# Mutating a nanobody against a bacterial deaminase-domain protein

The starting design is a nanobody modelled against a bacterial CMP/dCMP-type deaminase domain-containing protein.

Target sequence: MYLTDSFFMQAAYKQAICAYNQNEVPVGAVIIAPDGAIVAQAYNMVEQTNNPFAHAEMLAIEAAASSIGDWRLQGYSIYVTLEPCALCMQAIIRSRISTLVFATRSLQEGFSLDRYTTFQLYQIPITIREGCGQRQAAELLRKFFRKKRRDGGKQEDIR

Starting nanobody: QVQLVESGGGLVQAGDSLRLSCAASGRTFDIATMAWFRQAPGKEREFVAAIWTFSGKTYYADSVRGRFTISKDNAKNTVNLRMNSLKSEDTAIYYCAASPGVALSLLRLAKLYEYWGQGTQVTVSS

Predicted starting complex, target first:
Amino acid sequence: MYLTDSFFMQAAYKQAICAYNQNEVPVGAVIIAPDGAIVAQAYNMVEQTNNPFAHAEMLAIEAAASSIGDWRLQGYSIYVTLEPCALCMQAIIRSRISTLVFATRSLQEGFSLDRYTTFQLYQIPITIREGCGQRQAAELLRKFFRKKRRDGGKQEDIR
Amino acid sequence: QVQLVESGGGLVQAGDSLRLSCAASGRTFDIATMAWFRQAPGKEREFVAAIWTFSGKTYYADSVRGRFTISKDNAKNTVNLRMNSLKSEDTAIYYCAASPGVALSLLRLAKLYEYWGQGTQVTVSS
């Protein structure tokens, strides 16, 4: 199972590419059952849905819980290409997910500023691993924001 | 990268049954959601049913619940819609659609589906 982090993060990365192609912040997520099966995969859909909660993690958790008919995801793992924000981290904890793996840190919106306080308050054991697929995920994010800066500037100039 | 081809449409009488099929080809291992939409003359495209490829979980529009059944044949990489107790209101072009991700609260929105078939006509006469 631990030897499969690269495999599952690559699946999350493919979802991030889907978000990129839809002009969304390129974040992807997959949820893995205890037996190693992928039970949900999702990508960021905030702009296309006008829904600030339509993050890859939120969509994946919702789908996994619906698929098994239970909101409790003990023994499940979530793989995400970008460090979850505080909101998504709370959703991961609330759903009882046992393992979080993320590829690259989010210095602007990552949960890490609140991570120890939230974890200690709830005292929910969660295994967190980071760095698998970091270079790919970070490069895709940098590419997206360079593209958005270029396009946003041109649009504003025209208006 | 993904092609969808619908089949099985036609002209039937009210009360009859019909089975639609959607064959997927190309990079189908990336597809997480498959769905059926329909569009009647003069109306907007509406959601009919969806299935998640990983779990087999199914979802239906209220207007077809209990009458229609969506299923997936993993061996043939096809999705089927069995339509029982057909009504004249079911007359429409039926479209197969697919998305690489899942979005439970949003699965009814046509714009979230990246791949579409050409459609197959279903006509239900009285």

Numbering runs sequentially along each chain, without an antibody scheme. The nanobody's CDR3 lies along a target strand, pairing the backbone of its Val102 with that of target Gln41. CDR2 sets Trp52 against a neighbouring helix and Phe54 against target Ile38, Val39 and Gln41, while CDR1 also reaches Gln41.

Structures and outcomes alike come from a prediction model, not from experiments. Each round mutates the template, the best nanobody so far, and is compared with it.

## Round 1: Trp52 to Glu, Ala103 to Asp, Lys111 to Thr

Trp52 rests on target Ala63, Ser66 and Ser67, and Ala103 on target Met45 and Leu59. Lys111 hydrogen-bonds to the backbone of target Gln48. The mutant ranks far lower and cannot be placed reliably. Putting acids against largely nonpolar surfaces is a plausible cause, though no mutation is isolated.

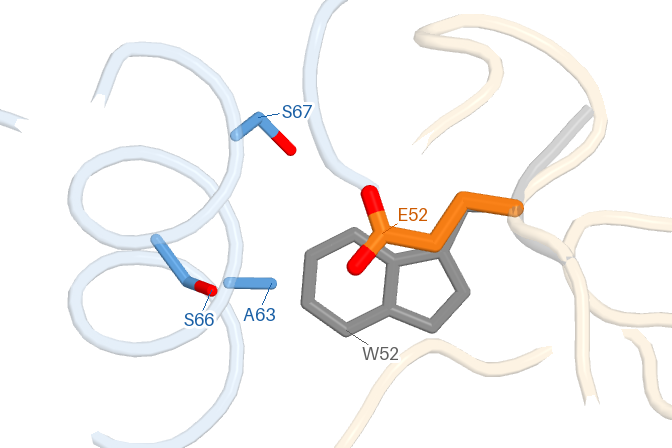
Trp52 (gray) to Glu (orange), overlaid on the earlier pose, with target Ala63, Ser66 and Ser67 in blue. In every panel, a dashed line is a polar contact in that particular model; only those that persist from model to model count as bonds in the text.

## Round 2: Leu104 to Ala

Leu104 in CDR3 leans on Glu62 of the target helix. With alanine, computed binding goes down and the pose becomes uncertain. A methyl group is probably too short to cover the hydrocarbon stem of that glutamate.

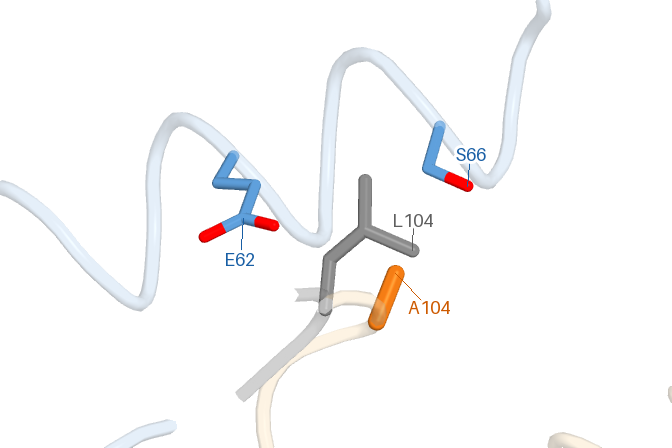
Leu104 to Ala, beside target Glu62 and Ser66.

## Round 3: Gly101 to Asp

Gly101 in CDR3 only grazes target Gln15, Gln41, Ala42 and Tyr43. The aspartate variant is predicted to bind far more weakly, with no dependable pose. This spot against the strand likely has too little room, or too little water, for a carboxylate.

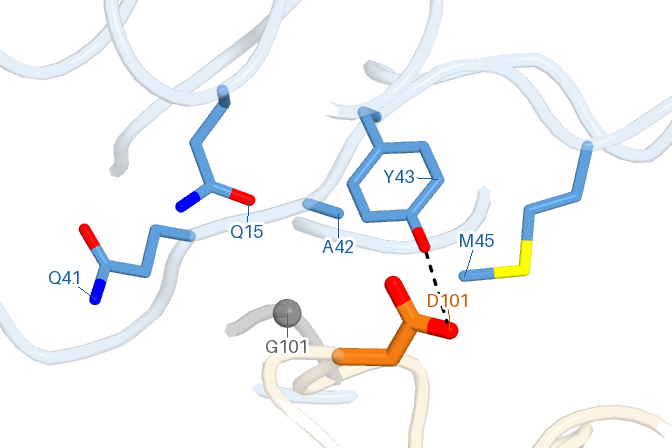
Gly101 to Asp, with target Gln15, Gln41, Ala42, Tyr43 and Met45.

## Round 4: Glu114 to Asp

Glu114, late in CDR3, lightly brushes target Gln22. Shortening it leaves the ranking about the same, and the template stays. Asp114 hydrogen-bonds to target Tyr43 and binder Ser105 to target Glu62, while binder Trp52 loses contact with target Ser66. The extra hydrogen bonds bring no evident net benefit.

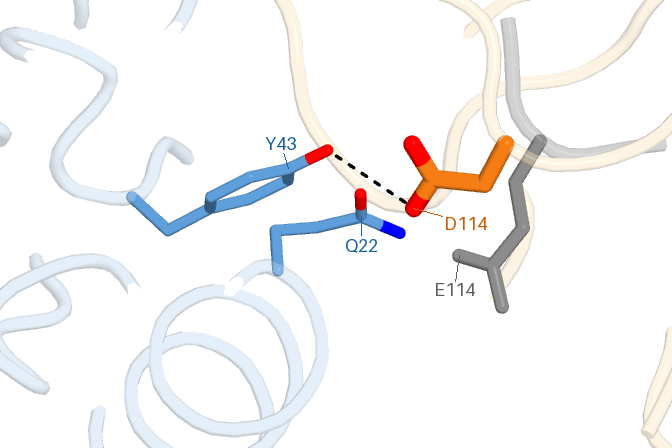
Glu114 to Asp, near target Gln22 and Tyr43.

## Round 5: Val102 to Leu, Ala103 to Ile

Val102 pairs with the target strand and touches target Ala63, while Ala103 faces target Met45 and Leu59. Enlarging both sends computed binding sharply down. No trustworthy pose emerges, but the added bulk may prevent CDR3 from settling between strand and helix.

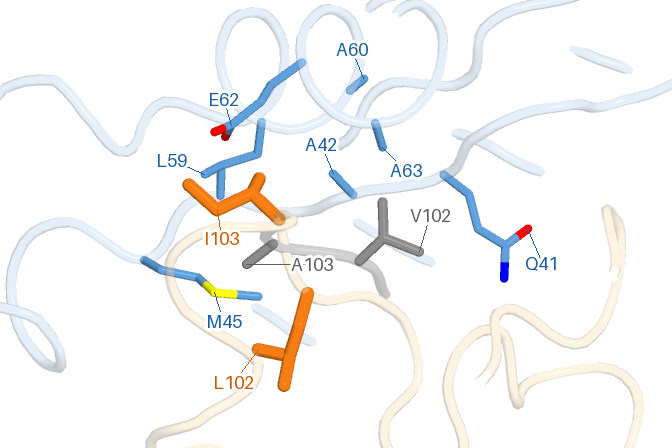
Val102 to Leu and Ala103 to Ile, overlaid on the earlier pose, with target residues including Gln41, Met45, Leu59 and Ala63.

## Round 6: Asp30 to His, Lys57 to Thr, Val102 to Tyr

Asp30 and Val102 both make backbone hydrogen bonds with target Gln41, and Lys57 skims target Ser66. This combination is predicted to bind much worse, and its placement is unresolved. Crowding by tyrosine at 102 would agree with round 5, although the other mutations may contribute.

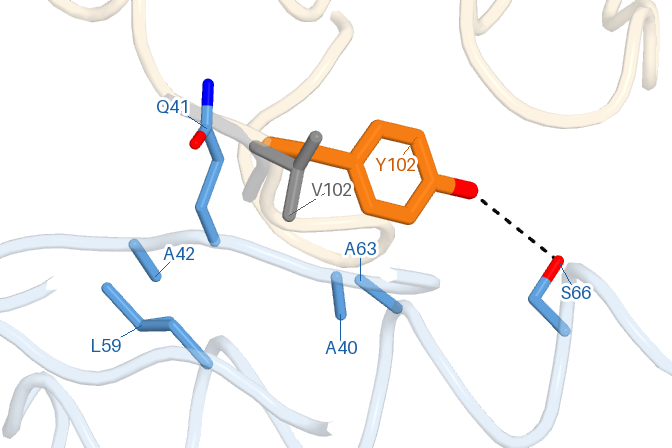
Val102 to Tyr, among target Ala40, Gln41, Ala42, Leu59, Ala63 and Ser66.

## Round 7: Leu112 to Ala

Leu112 in CDR3 lies against target Met45. The alanine mutant ranks lower and lacks a reliable pose. Trimming the side chain probably removes useful nonpolar contact with the methionine.

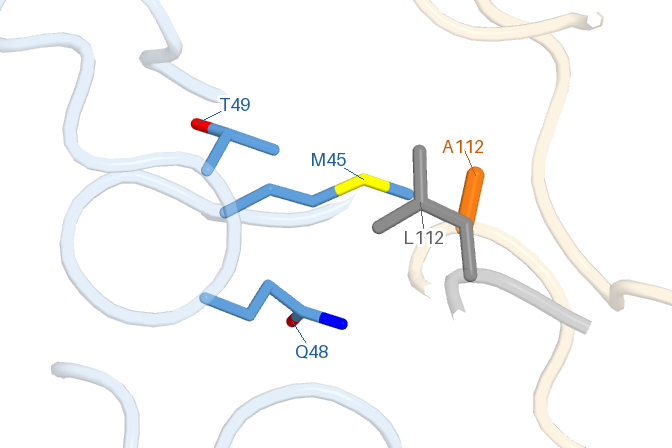
Leu112 to Ala, with target Met45, Gln48 and Thr49.

## Round 8: Pro100 to Ser, Lys111 to Tyr

Pro100 touches target Cys18 and Tyr43, and its backbone hydrogen-bonds to target Gln15 and Gln41. Lys111 bonds to the backbone of target Gln48. Predicted binding weakens, and the new contacts cannot be read with confidence. Losing the proline ring may loosen CDR3, but losing the lysine's hydrogen bond could also matter.

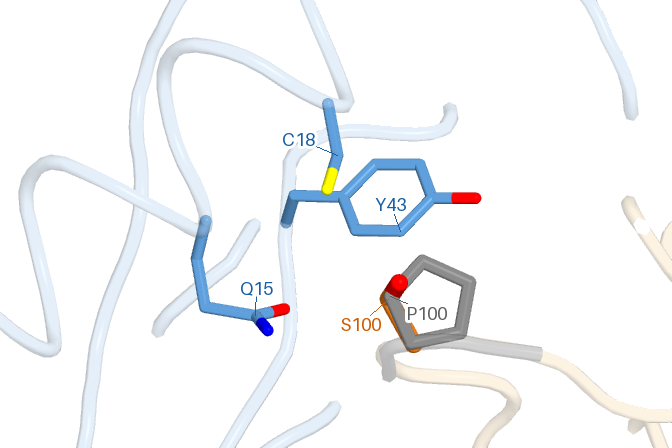
Pro100 to Ser, with target Gln15, Cys18 and Tyr43.

## Round 9: Ile31 to Leu, Gly101 to Ala

Ile31 in CDR1 has no consistent target contact, and Gly101 sits loosely over the target strand. The double mutant ranks far higher and becomes the template.

Ala101 now nestles against target Ala42 and Tyr43. Leu31 still makes no steady contact, and binder Ala103 loses its contact with target Met45. The new methyl plausibly fills a small gap without the bulk or charge of aspartate, and it may stiffen the loop. An indirect contribution from Leu31 cannot be excluded.

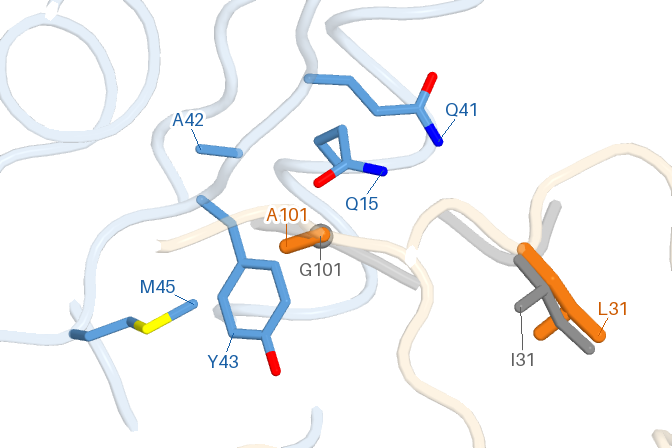
Gly101 to Ala and Ile31 to Leu, with target Gln15, Gln41, Ala42, Tyr43 and Met45.

## Round 10: Asp30 to Asn, Phe54 to Leu, Ser105 to Tyr

In this template, Asp30 forms a salt bridge with target Lys14 as well as its bond to Gln41. Phe54 covers target Ile38, Val39 and Gln41, and Ser105 just reaches target Glu62. Computed binding drops steeply.

The nanobody shifts: Asn30 bonds to the backbone of target Ile38, Leu54 meets target Ile68, and Tyr105 meets target Leu59. Binder Ser55 gains hydrogen bonds to the helix backbone, but binder Ala32, Trp52 and Lys57 each lose a contact. The new bonds apparently do not make up for the original fit.

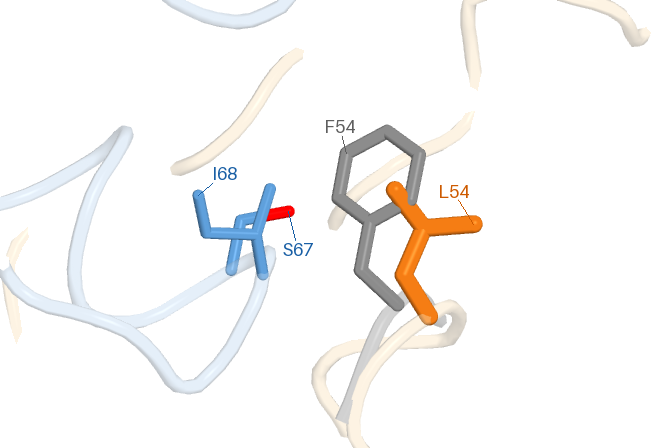
Phe54 to Leu, with the old binder overlaid on the new pose, beside target Ser67 and Ile68.

## Round 11: Pro100 to Leu, Val102 to Leu, Leu106 to Ile

Pro100 contacts target Cys18, Val102 sits between target Ala40 and Ala63, and Leu106 touches target Met45 and Thr49. The variant is predicted to bind far more weakly. Its backbone hydrogen bonds and most packing survive, although Leu102 no longer touches Ala63. The contacts alone do not explain so large a drop.

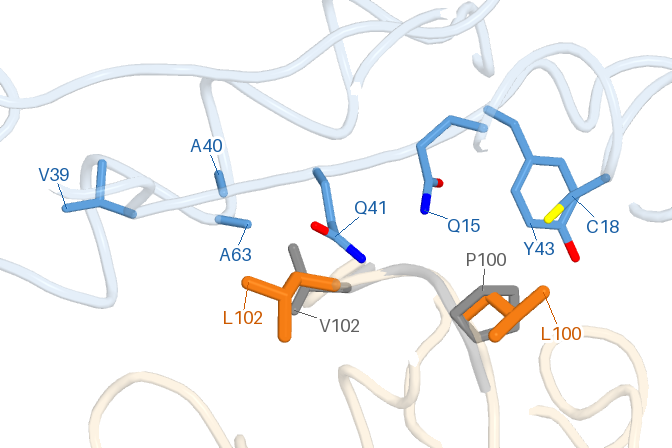
Val102 to Leu and Pro100 to Leu, with target residues including Cys18, Ala40, Gln41 and Ala63.

## Round 12: Trp52 to Phe

Trp52 spans Ala63, Ser66 and Ser67 on the target helix. With phenylalanine the nanobody is predicted to bind more tightly, and the mutation is carried forward.

Phe52 keeps only the Ala63 contact. Binder Ala103 regains target Met45, while binder Asp30 loses its salt bridge to target Lys14. The smaller ring may let the nanobody seat more comfortably, even though it touches less of the helix.

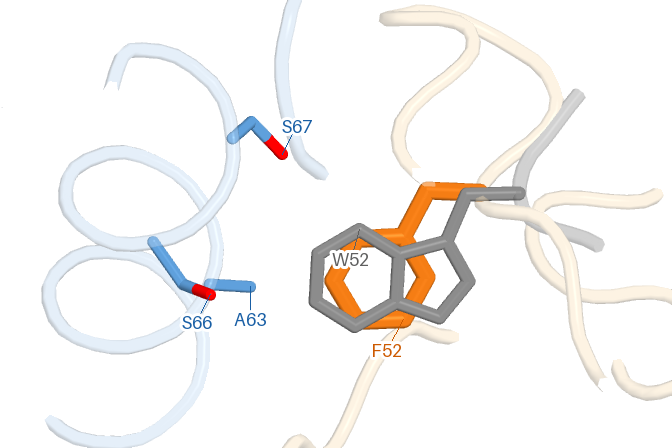
Trp52 to Phe, against target Ala63, Ser66 and Ser67.

## Round 13: Phe52 to Leu, Phe54 to Trp

Phe52 rests on target Ala63, and Phe54 on target Ile38, Val39 and Gln41. The pair of mutations ranks far lower and leaves the pose in doubt. Leucine may lack the flat face suited to the helix, or tryptophan may be too large beside the strand.

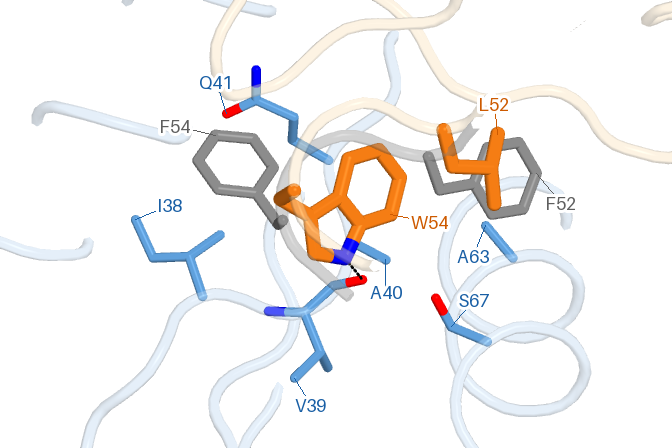
Phe54 to Trp and Phe52 to Leu, with target Ile38 through Gln41, Ala63 and Ser67.

## Round 14: Ser55 to Thr, Ser99 to Asn, Leu112 to Phe

Ser55 hydrogen-bonds to target Ser67, Ser99 has no lasting target contact, and Leu112 touches target Met45. Computed binding goes up, and all three mutations enter the template.

Thr55 keeps the hydrogen bond and adds packing against target Val39 and Ser67. Asn99 reaches target Tyr43 with a hydrogen bond, and Phe112 stays on Met45, a pairing of aromatic ring and sulfur that is often favourable. Each could help, but their contributions are not separated.

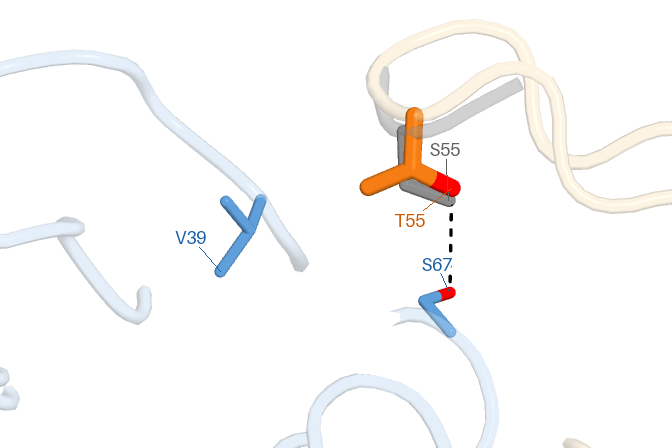
Ser55 to Thr, with target Val39 and Ser67.

## Round 15: Leu104 to Pro, Glu114 to His

Leu104 lies over target Glu62 and Ser66, and Glu114 now hydrogen-bonds to target Gln22 and Tyr43. The mutant is predicted to bind worse.

Pro104 adds contact with target Ala63, and binder Ser105 gains bonds to Glu62. His114 keeps the Tyr43 bond but merely touches Gln22, and binder Phe54 loses target Val39. These losses, or backbone strain from proline, may outweigh the gains.

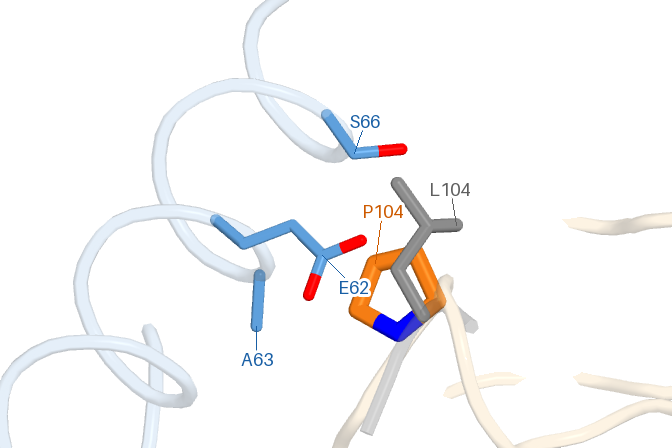
Leu104 to Pro, with target Glu62, Ala63 and Ser66.

## Round 16: Phe29 to Asn, Asp30 to Thr, Ala32 to Thr

In CDR1, Phe29 touches target Cys18, while Asp30 and Ala32 engage target Gln41. Changing all three lowers computed binding greatly.

Thr32 hydrogen-bonds to Gln41, but Thr30 hardly reaches it and Asn29 has no stable contact. Farther away, binder Phe54 loses target Val39, and binder Asn99 and Pro100 lose their bonds to target Tyr43 and Gln41, respectively. This suggests that CDR1 helps position the other loops.

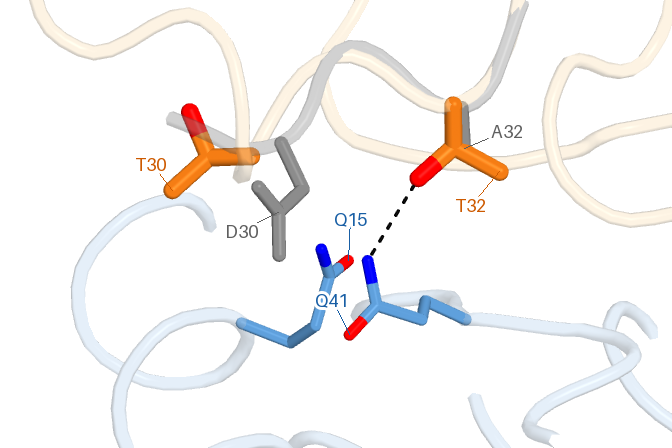
Asp30 to Thr and Ala32 to Thr, with target Gln15 and Gln41.

## Round 17: Phe29 to Tyr

Phe29 sits against target Cys18. Adding a hydroxyl leaves predicted binding essentially unchanged, so the template keeps phenylalanine. Tyr29 leans on target Lys14 instead, apparently an even trade along the same helix.

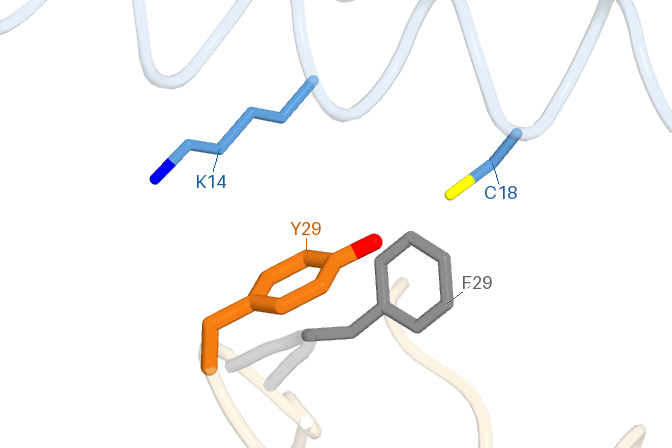
Phe29 to Tyr, with target Lys14 and Cys18.

## The final design

The best design is the template from round 14, which ranks far above the start and has a confidently predicted interface. It carries Ile31 to Leu, Trp52 to Phe, Ser55 to Thr, Ser99 to Asn, Gly101 to Ala and Leu112 to Phe.

Final nanobody: QVQLVESGGGLVQAGDSLRLSCAASGRTFDLATMAWFRQAPGKEREFVAAIFTFTGKTYYADSVRGRFTISKDNAKNTVNLRMNSLKSEDTAIYYCAANPAVALSLLRLAKFYEYWGQGTQVTVSS

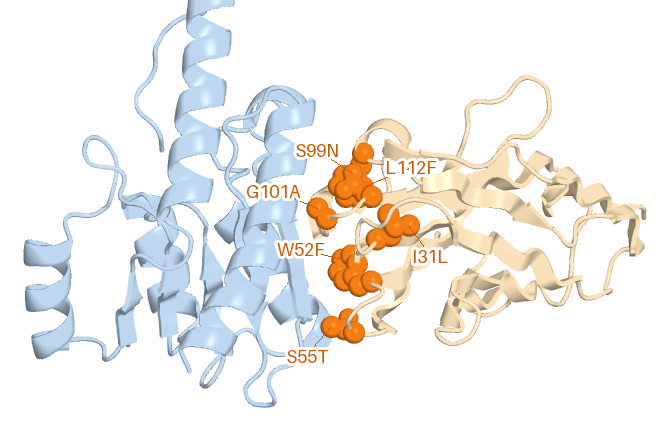
The final complex, with the target pale blue, the binder pale orange and the mutated side chains as orange spheres.

## What this target wants from a binder

The predictions favour a CDR3 fitted closely to the target strand around Gln41. Binder Pro100 and Val102 supply backbone hydrogen bonds, with a small, uncharged alanine at 101 between them. On the flanks they favour substantial nonpolar side chains: leucine at 104 over target Glu62, and leucine or phenylalanine at 112 on target Met45. Binder Asn99 and an acid at 114 offer polar partners to target Tyr43.

In CDR2, phenylalanine is preferred to tryptophan at 52, and the best design pairs it with Phe54 and Thr55 near target Val39 and Ser67. In CDR1, it retains Asp30 and Ala32 beside target Gln41, and either phenylalanine or tyrosine serves at 29.

The predictions argue against aspartate at 101 and alanine at 104 or 112, each tested alone. Every variant that enlarges Val102 or replaces Asp30, Phe54, Pro100 or Ala103 also ranks lower, though always alongside other mutations, so those warnings are less certain.